Side-chain preferences of a nanobody against UPF0342 protein LSEI_1724

The site on UPF0342 protein LSEI_1724, from Lacticaseibacillus paracasei, posed a problem of mixed chemistry. Its largely helical surface interspersed nonpolar side chains with glutamines and charged groups, which are costly to bury without polar partners. All structures and binding outcomes described here came from prediction rather than measurement.

Target sequence: MANVYDTANQMAADIKTTQEFQDLKKAFDLLKLDTVAYGLFQQFQQKQYEMQQKSMQGQDFTDDEVKSLQELGDKMRGIQPIQNLMAKEQGLSQMMDELNKIISQPIIDVYQGK

Starting nanobody: QVQLQESGGGLVQPGGSLRLSCAASGFTKSAYWASWVRQAPGEGREWVSTIDWITDLPYYADSVEGRFTIARDNVKNTLYLLMDSLKSDDTAVYYCARSVNFLSFLGVVYWGQGTQVTVSS

Co-folded model of the target and the binder:
């Protein structure tokens, strides 16, 4: 009998061997070496997290919250380690989307009568 | 069920322009960022541009800055890429992507099927 959790752990190990994962990790490690850029990135991430929690509770963003996120985002523009990280994330994100489609397909098939 | 459909690709002469669209369906209202990524034959995927859907701030790869413009229309739930001064190096399949979660780096991101852009030869 297959153990889906053992399979998932193996898939996680395999993900770490991909070029997409290795590129993302390298990009993040390089960002961390630029302490000013990394600090700005952390502030942006924290603000996004706070705003997402409000959105999940059904609350609208205030003008001040949007302006604050925009100011942080504007400071990040043109910072090469941040831009590089954004680029590498897109590659990994697409791989994760394809994996999710594979995992989900048997369930989707049930609802489609297959 | 979230679906993204790109359109507007085609054959164009060098120096020409194209406007790509990416229509989204099945989304809730919330999105955090949206991107264009391209892939030329036999190559890996290359990030082109990202827009922060909340703030409307665009980000561009060095290879396209000054030539491409990313835009979003929140009412139509549509992402655009206006490509000017096209070069043969821009020939690729262009994919759009949309995030529906905060976790921009490892969050849930949906991808379209792609639209072909060919700059003459």

Residues were numbered sequentially along each chain, not by an antibody scheme. Every mutation was made in the binder, and each trial was compared with the best variant so far, the working design.

1. Trp33 to Tyr, Leu57 to Glu and Asn101 to Gln yielded a far looser predicted binder. Trp33 had packed against target Phe44 and Gln48, and Leu57 against target Gln70, Gly73 and Asp74. Glutamate may have repelled that aspartate, but no reliable pose emerged.

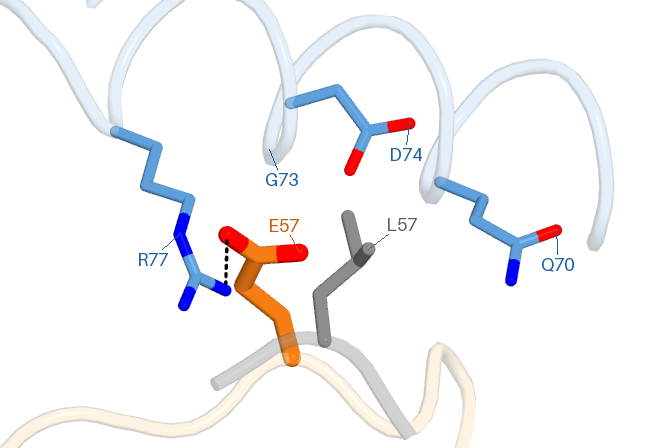
Leu57 to Glu near target Gln70 and Asp74, with the old side chain gray, the new orange and target residues blue. Only one of the repeated predictions is pictured each time, with dashes for its possible hydrogen bonds; some don't hold up in repeat predictions, and the text doesn't count them.

2. Thr50 to Tyr with Phe102 to Ile was of interest because it greatly impaired predicted binding. Thr50 had contacted target Met86, while Phe102 in CDR3 lay against target Gln45, Gln48 and Gln52. The variant could not be placed with confidence, leaving the cause unresolved.

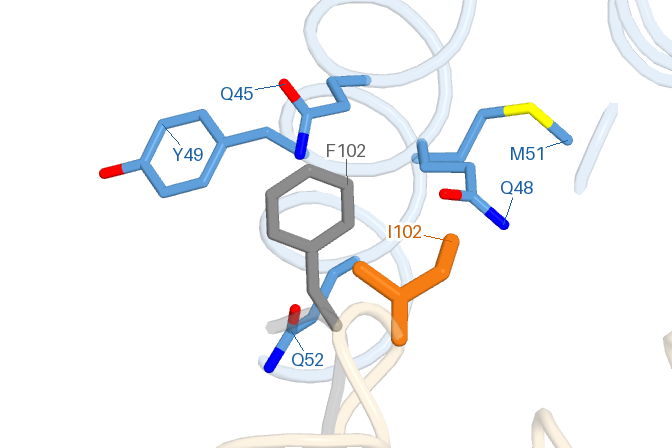
Phe102 to Ile near target Gln45, Gln48 and Gln52.

3. The binder with Trp33 to Arg, Ile54 to Tyr and Pro58 to Gln was predicted to far outbind the working design, and replaced it. Arg33 lost the packing against target Phe44, Tyr54 exchanged target Phe61 for Val66, and the Gln58 backbone hydrogen-bonded to target Gln83. Removing proline frees a backbone amide, which may have helped, but the whole pose also shifted.

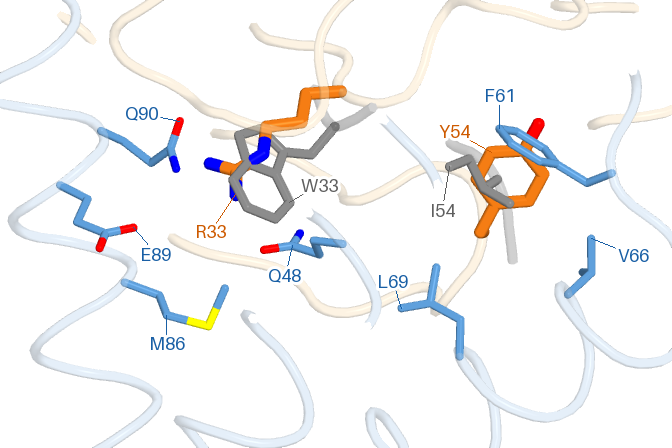
Ile54 to Tyr and Trp33 to Arg near target Gln48, Val66 and Leu69.

4. Tyr32 to Ile, Phe102 to Tyr, Ser104 to Pro and Phe105 to Tyr gave about equivalent predicted binding and were not retained. Tyr102 hydrogen-bonded to target Gln45 and Glu89, perhaps offsetting the packing that position 105 lost against target Leu92 and Ser93.

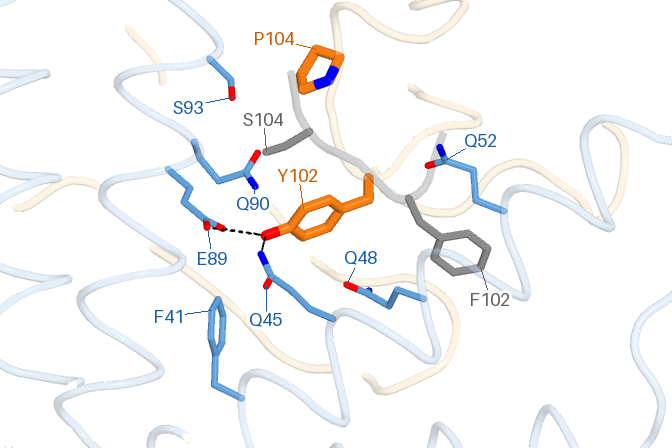
Phe102 to Tyr and Ser104 to Pro near target Gln45, Glu89 and Ser93.

5. Arg33 to Trp, Tyr54 to Leu and Phe102 to Tyr severely impaired modelled binding. Tyr54 had rested on target Val66 and Leu69, and Phe102 on a patch including target Met51 and Phe61. No dependable pose showed what replaced these contacts.

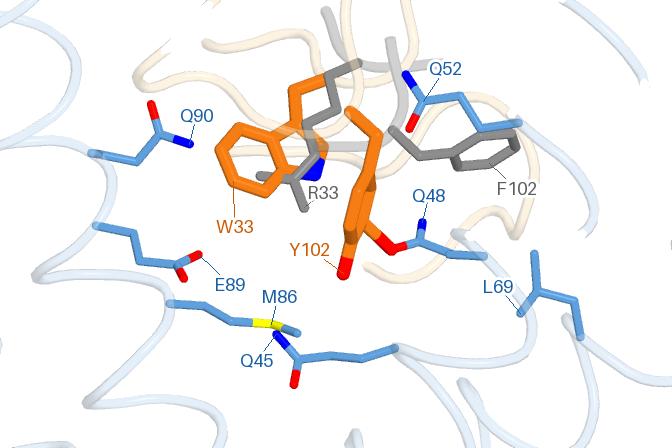
Phe102 to Tyr and Arg33 to Trp near target Gln48, Gln52 and Gln90.

6. The binder with Arg33 to Leu, Thr50 to Asn, Tyr54 to Ile and Ser104 to Thr underperformed the working design in prediction. Asn50 and Thr104 gained hydrogen bonds to target Gln90 and Asp97, respectively, but CDR2 lost backbone bonds to target Arg77 and Gln83, which possibly mattered more.

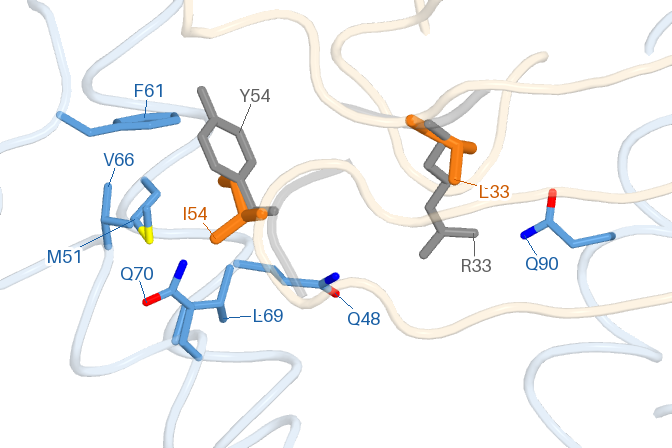
Tyr54 to Ile and Arg33 to Leu near target Phe61, Leu69 and Gln90.

7. Phe102 to Tyr with Leu103 to Lys produced a looser predicted binder. Position 102 gave up target Met51 and Phe61 for Tyr49, while Lys103 only grazed target Gln45. Losing those nonpolar contacts, and the Gln58 backbone bond to target Gln83, may have contributed.

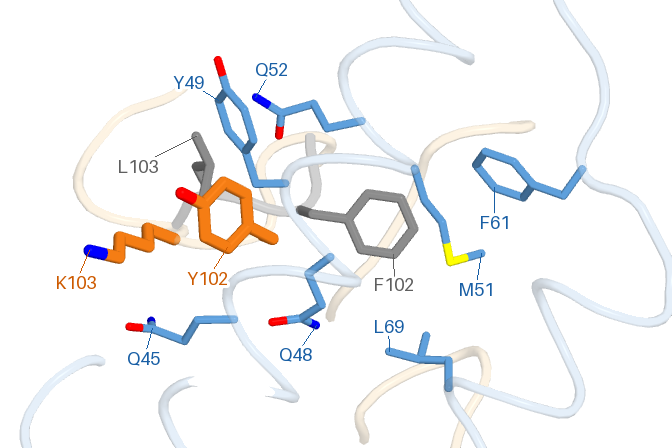
Phe102 to Tyr and Leu103 to Lys near target Gln45, Tyr49 and Met51.

8. Ser30 to Arg with Tyr54 to Ile slightly improved predicted binding, and both were carried forward. Arg30 in CDR1 hydrogen-bonded to the backbone of target Ser55, a residue the shorter serine had scarcely reached. Ile54 traded packing against target Val66 for Gln70 while keeping Leu69. Neither contribution was isolated.

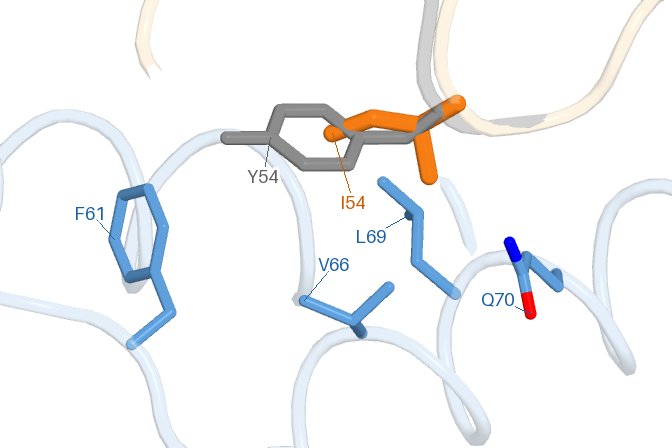
Tyr54 to Ile near target Val66, Leu69 and Gln70.

9. The binder with Arg30 to Ser, Tyr32 to Ile and Asn101 to Ser roughly matched the working design in prediction and was set aside. The bond to target Ser55 and most of position 32's contact with target Phe61 disappeared. Ser101 preserved a hydrogen bond to target Gln52, and a new salt bridge from Lys29 to target Asp60 may have compensated.

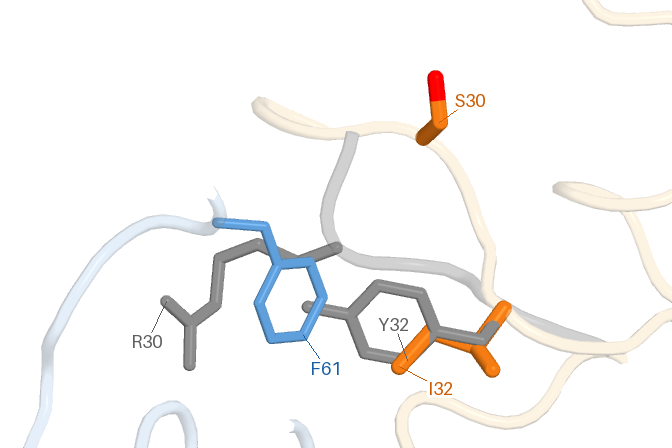
Arg30 to Ser and Tyr32 to Ile near target Phe61, with the old binder overlaid on the new pose.

10. Asp56 to Gln, Leu57 to Ser, Tyr59 to Glu and Asn101 to Gln yielded a far weaker predicted binder, with no credible pose. Leu57 had covered target Gly73 and Arg77, and Tyr59 target Met86, Ala87 and Gln90. Small or charged replacements plausibly suited this CDR2 packing poorly.

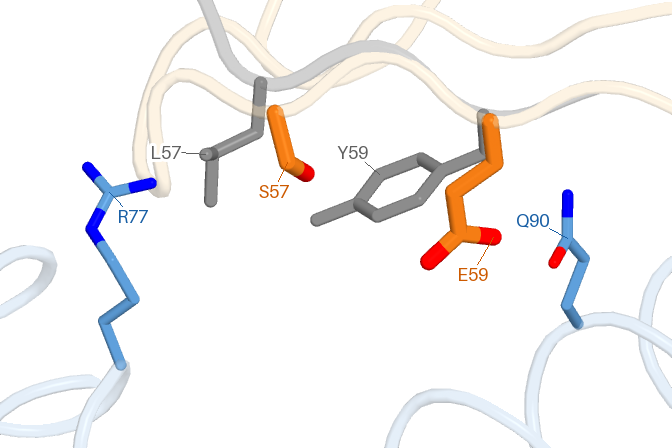
Tyr59 to Glu and Leu57 to Ser near target Arg77 and Gln90, with the old binder overlaid on the new pose.

11. Tyr32 to Ile, Arg33 to Trp, Val100 to Pro and Phe102 to Lys improved predicted binding and entered the working design. Phe102 had lain among residues including target Met51, Phe61 and Leu69. Lys102 instead formed a salt bridge with target Glu89, hydrogen-bonded to Gln45 and packed against Met86, an environment suited to a charged tip on an aliphatic stem. Trp33 added packing against target Gln48, whereas Ile32 and Pro100 made only glancing contacts. The gain belonged to the set as a whole.

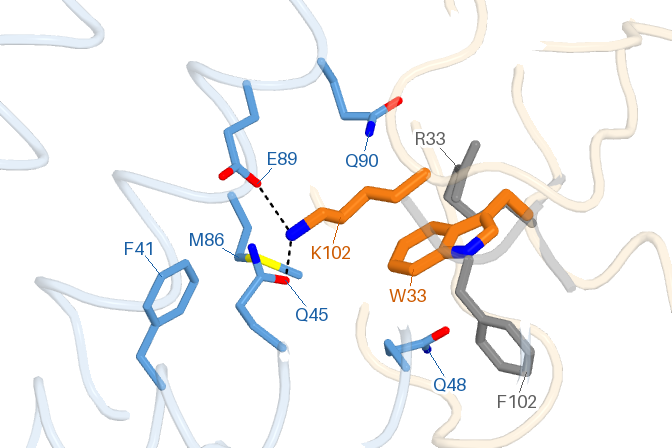
Phe102 to Lys and Arg33 to Trp near target Gln45, Gln48 and Glu89, with the old binder overlaid on the new pose.

12. The binder with Asp52 to Tyr, Tyr59 to Leu, Leu103 to Ala and Ser104 to Tyr was predicted to underperform the working design. Tyr52 gained packing around target Phe44, and Leu59 kept the tyrosine's partners. However, position 103 left target Glu89 and position 104 lost its hydrogen bonds to target Ser93 and Asp97, perhaps outweighing that gain.

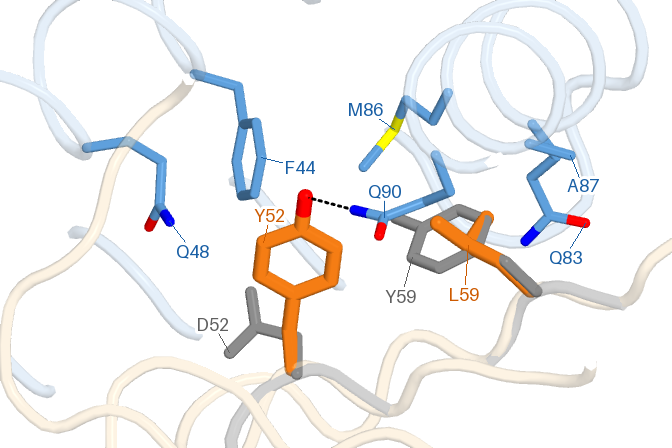
Tyr59 to Leu and Asp52 to Tyr near target Phe44, Met86 and Ala87.

13. Arg30 to Ser with Phe105 to Tyr gave essentially equivalent predicted binding and was not adopted. Tyr105 reproduced the phenylalanine's contacts with target Ser93, Met96 and Asp97. Ser30 hydrogen-bonded to target Ser55, while Lys29 took over Arg30's salt bridge to target Asp60.

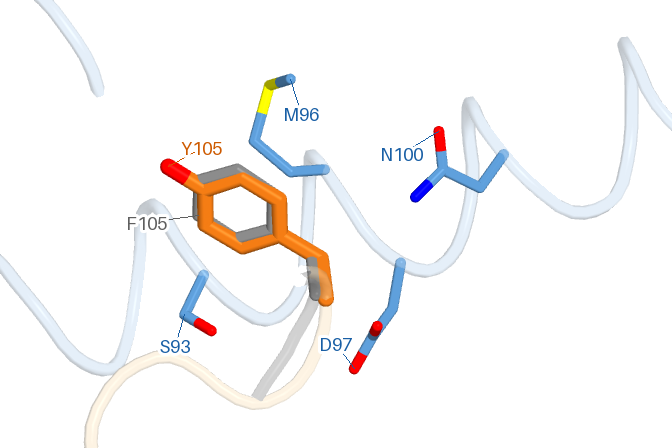
Phe105 to Tyr near target Ser93, Met96 and Asp97.

14. Arg30 to Gln, Thr50 to Leu and Leu103 to Tyr sharply impaired computed binding. Gln30 lost the salt bridge to target Asp60 and Leu50 the hydrogen bond to target Gln90, although Tyr103 gained one to target Glu89. Since Arg30 had been replaceable, the nonpolar Leu50 or bulkier Tyr103 seemed the likelier cause.

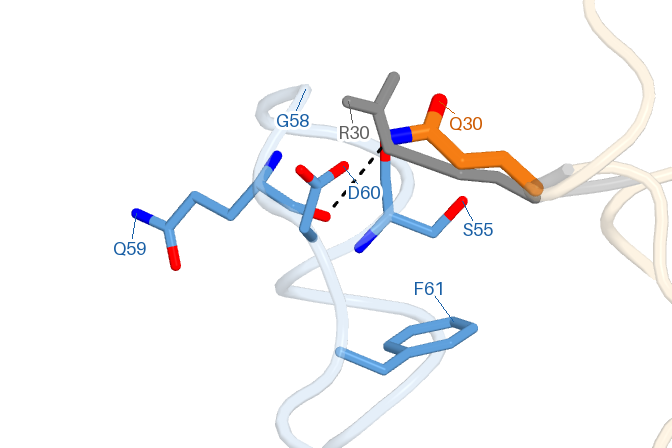
Arg30 to Gln near target Ser55, Gln59 and Asp60.

15. The binder with Arg30 to Ser, Ile54 to Leu, Asn101 to Ser and Lys102 to Tyr fell far below the working design in predicted affinity. Tyr102 engaged target Gln48 and Gln52 in place of lysine's partners, including Glu89, and Ser101 lacked the hydrogen bond to target Gln52. Leu54 kept most contacts, suggesting that the CDR3 losses mattered more.

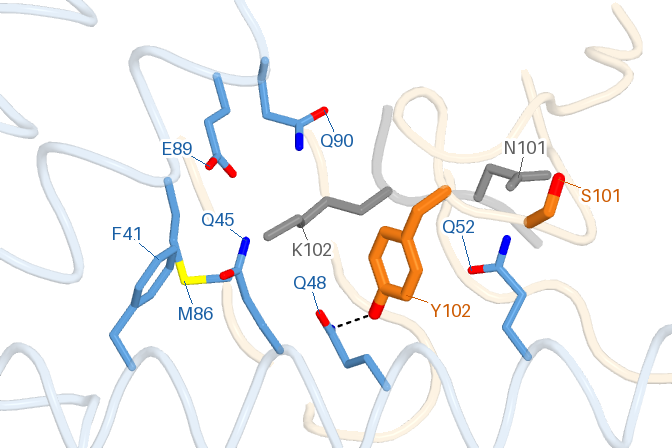
Lys102 to Tyr and Asn101 to Ser near target Gln48, Gln52 and Glu89.

16. Arg30 to Ser with Gln58 to Pro yielded a binder of comparable predicted affinity, and the working design stood. Ser30 stayed against target Ser55, but the salt bridge to target Asp60 and the backbone bond to target Gln83 were lost. Neither therefore appeared essential in this background.

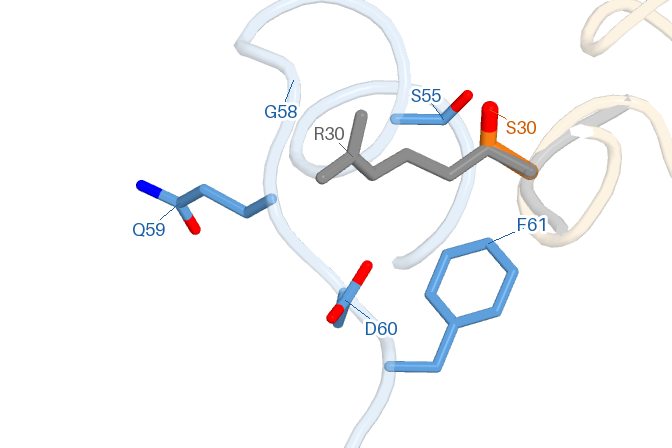
Arg30 to Ser near target Ser55 and Asp60.

17. Ile32 to Asp, Asp52 to Met, Ser104 to Tyr and Phe105 to Asn impaired predicted binding. Asp32 found no stable partner, Met52 packed against target Phe44 and Leu69, and Asn105 retained the phenylalanine's packing partners. Tyr104 lost serine's side-chain bonds to target Ser93 and Asp97, again a plausible cost.

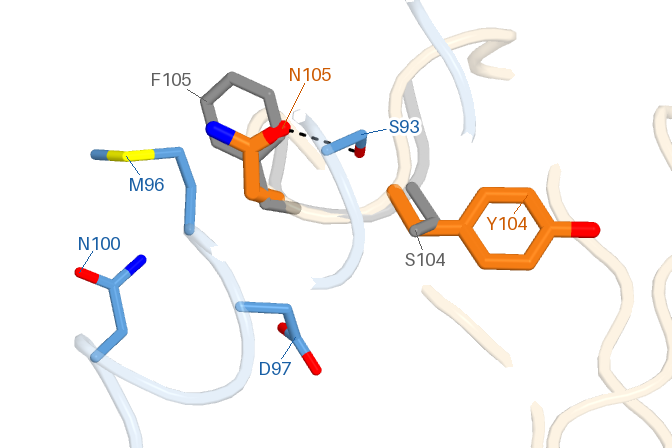
Phe105 to Asn and Ser104 to Tyr near target Ser93, Met96 and Asp97.

The best design overall was that of trial 11, predicted to bind far better than the start. It differed by Arg30, Ile32, Gln58, Pro100 and Lys102, and its interface was modelled with confidence.

Final sequence: QVQLQESGGGLVQPGGSLRLSCAASGFTKRAIWASWVRQAPGEGREWVSTIDWITDLQYYADSVEGRFTIARDNVKNTLYLLMDSLKSDDTAVYYCARSPNKLSFLGVVYWGQGTQVTVSS

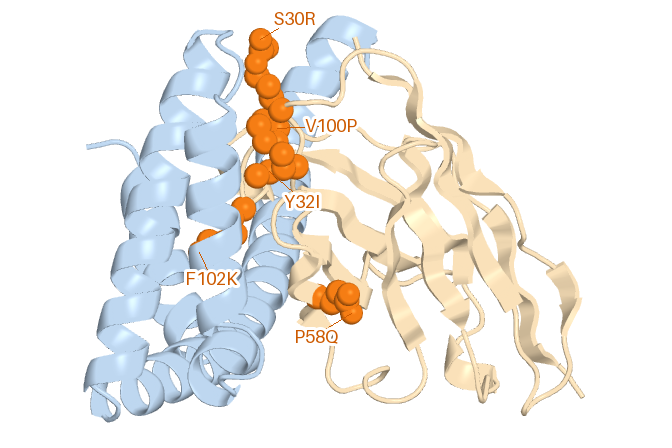
The final complex, with the target pale blue, the binder pale orange and side chains that differ from the start as orange spheres.

Taken together, the predictions favored polar contacts from CDR3 and packing from CDR2, although grouped mutations made each assignment an inference. In CDR3, this meant a long cationic residue at 102 for target Glu89, a hydrogen-bonding residue at 101 for target Gln52, a small hydroxyl side chain at 104 for target Ser93 and Asp97, and phenylalanine or tyrosine at 105 over target Met96. In CDR2, it meant Ile54 against target Phe61 and Leu69, Leu57 against target Gly73, Tyr59 against target Met86 and Ala87, and Thr50 bonded to target Gln90. Binder Trp33 and framework Trp47 added aromatic packing, while positions 30 and 58 tolerated serine and proline, respectively. The predictions disfavored combinations that placed glutamate at binder position 57 or 59, leucine at 54, larger residues at 50, or tyrosine at 104 or in place of Lys102.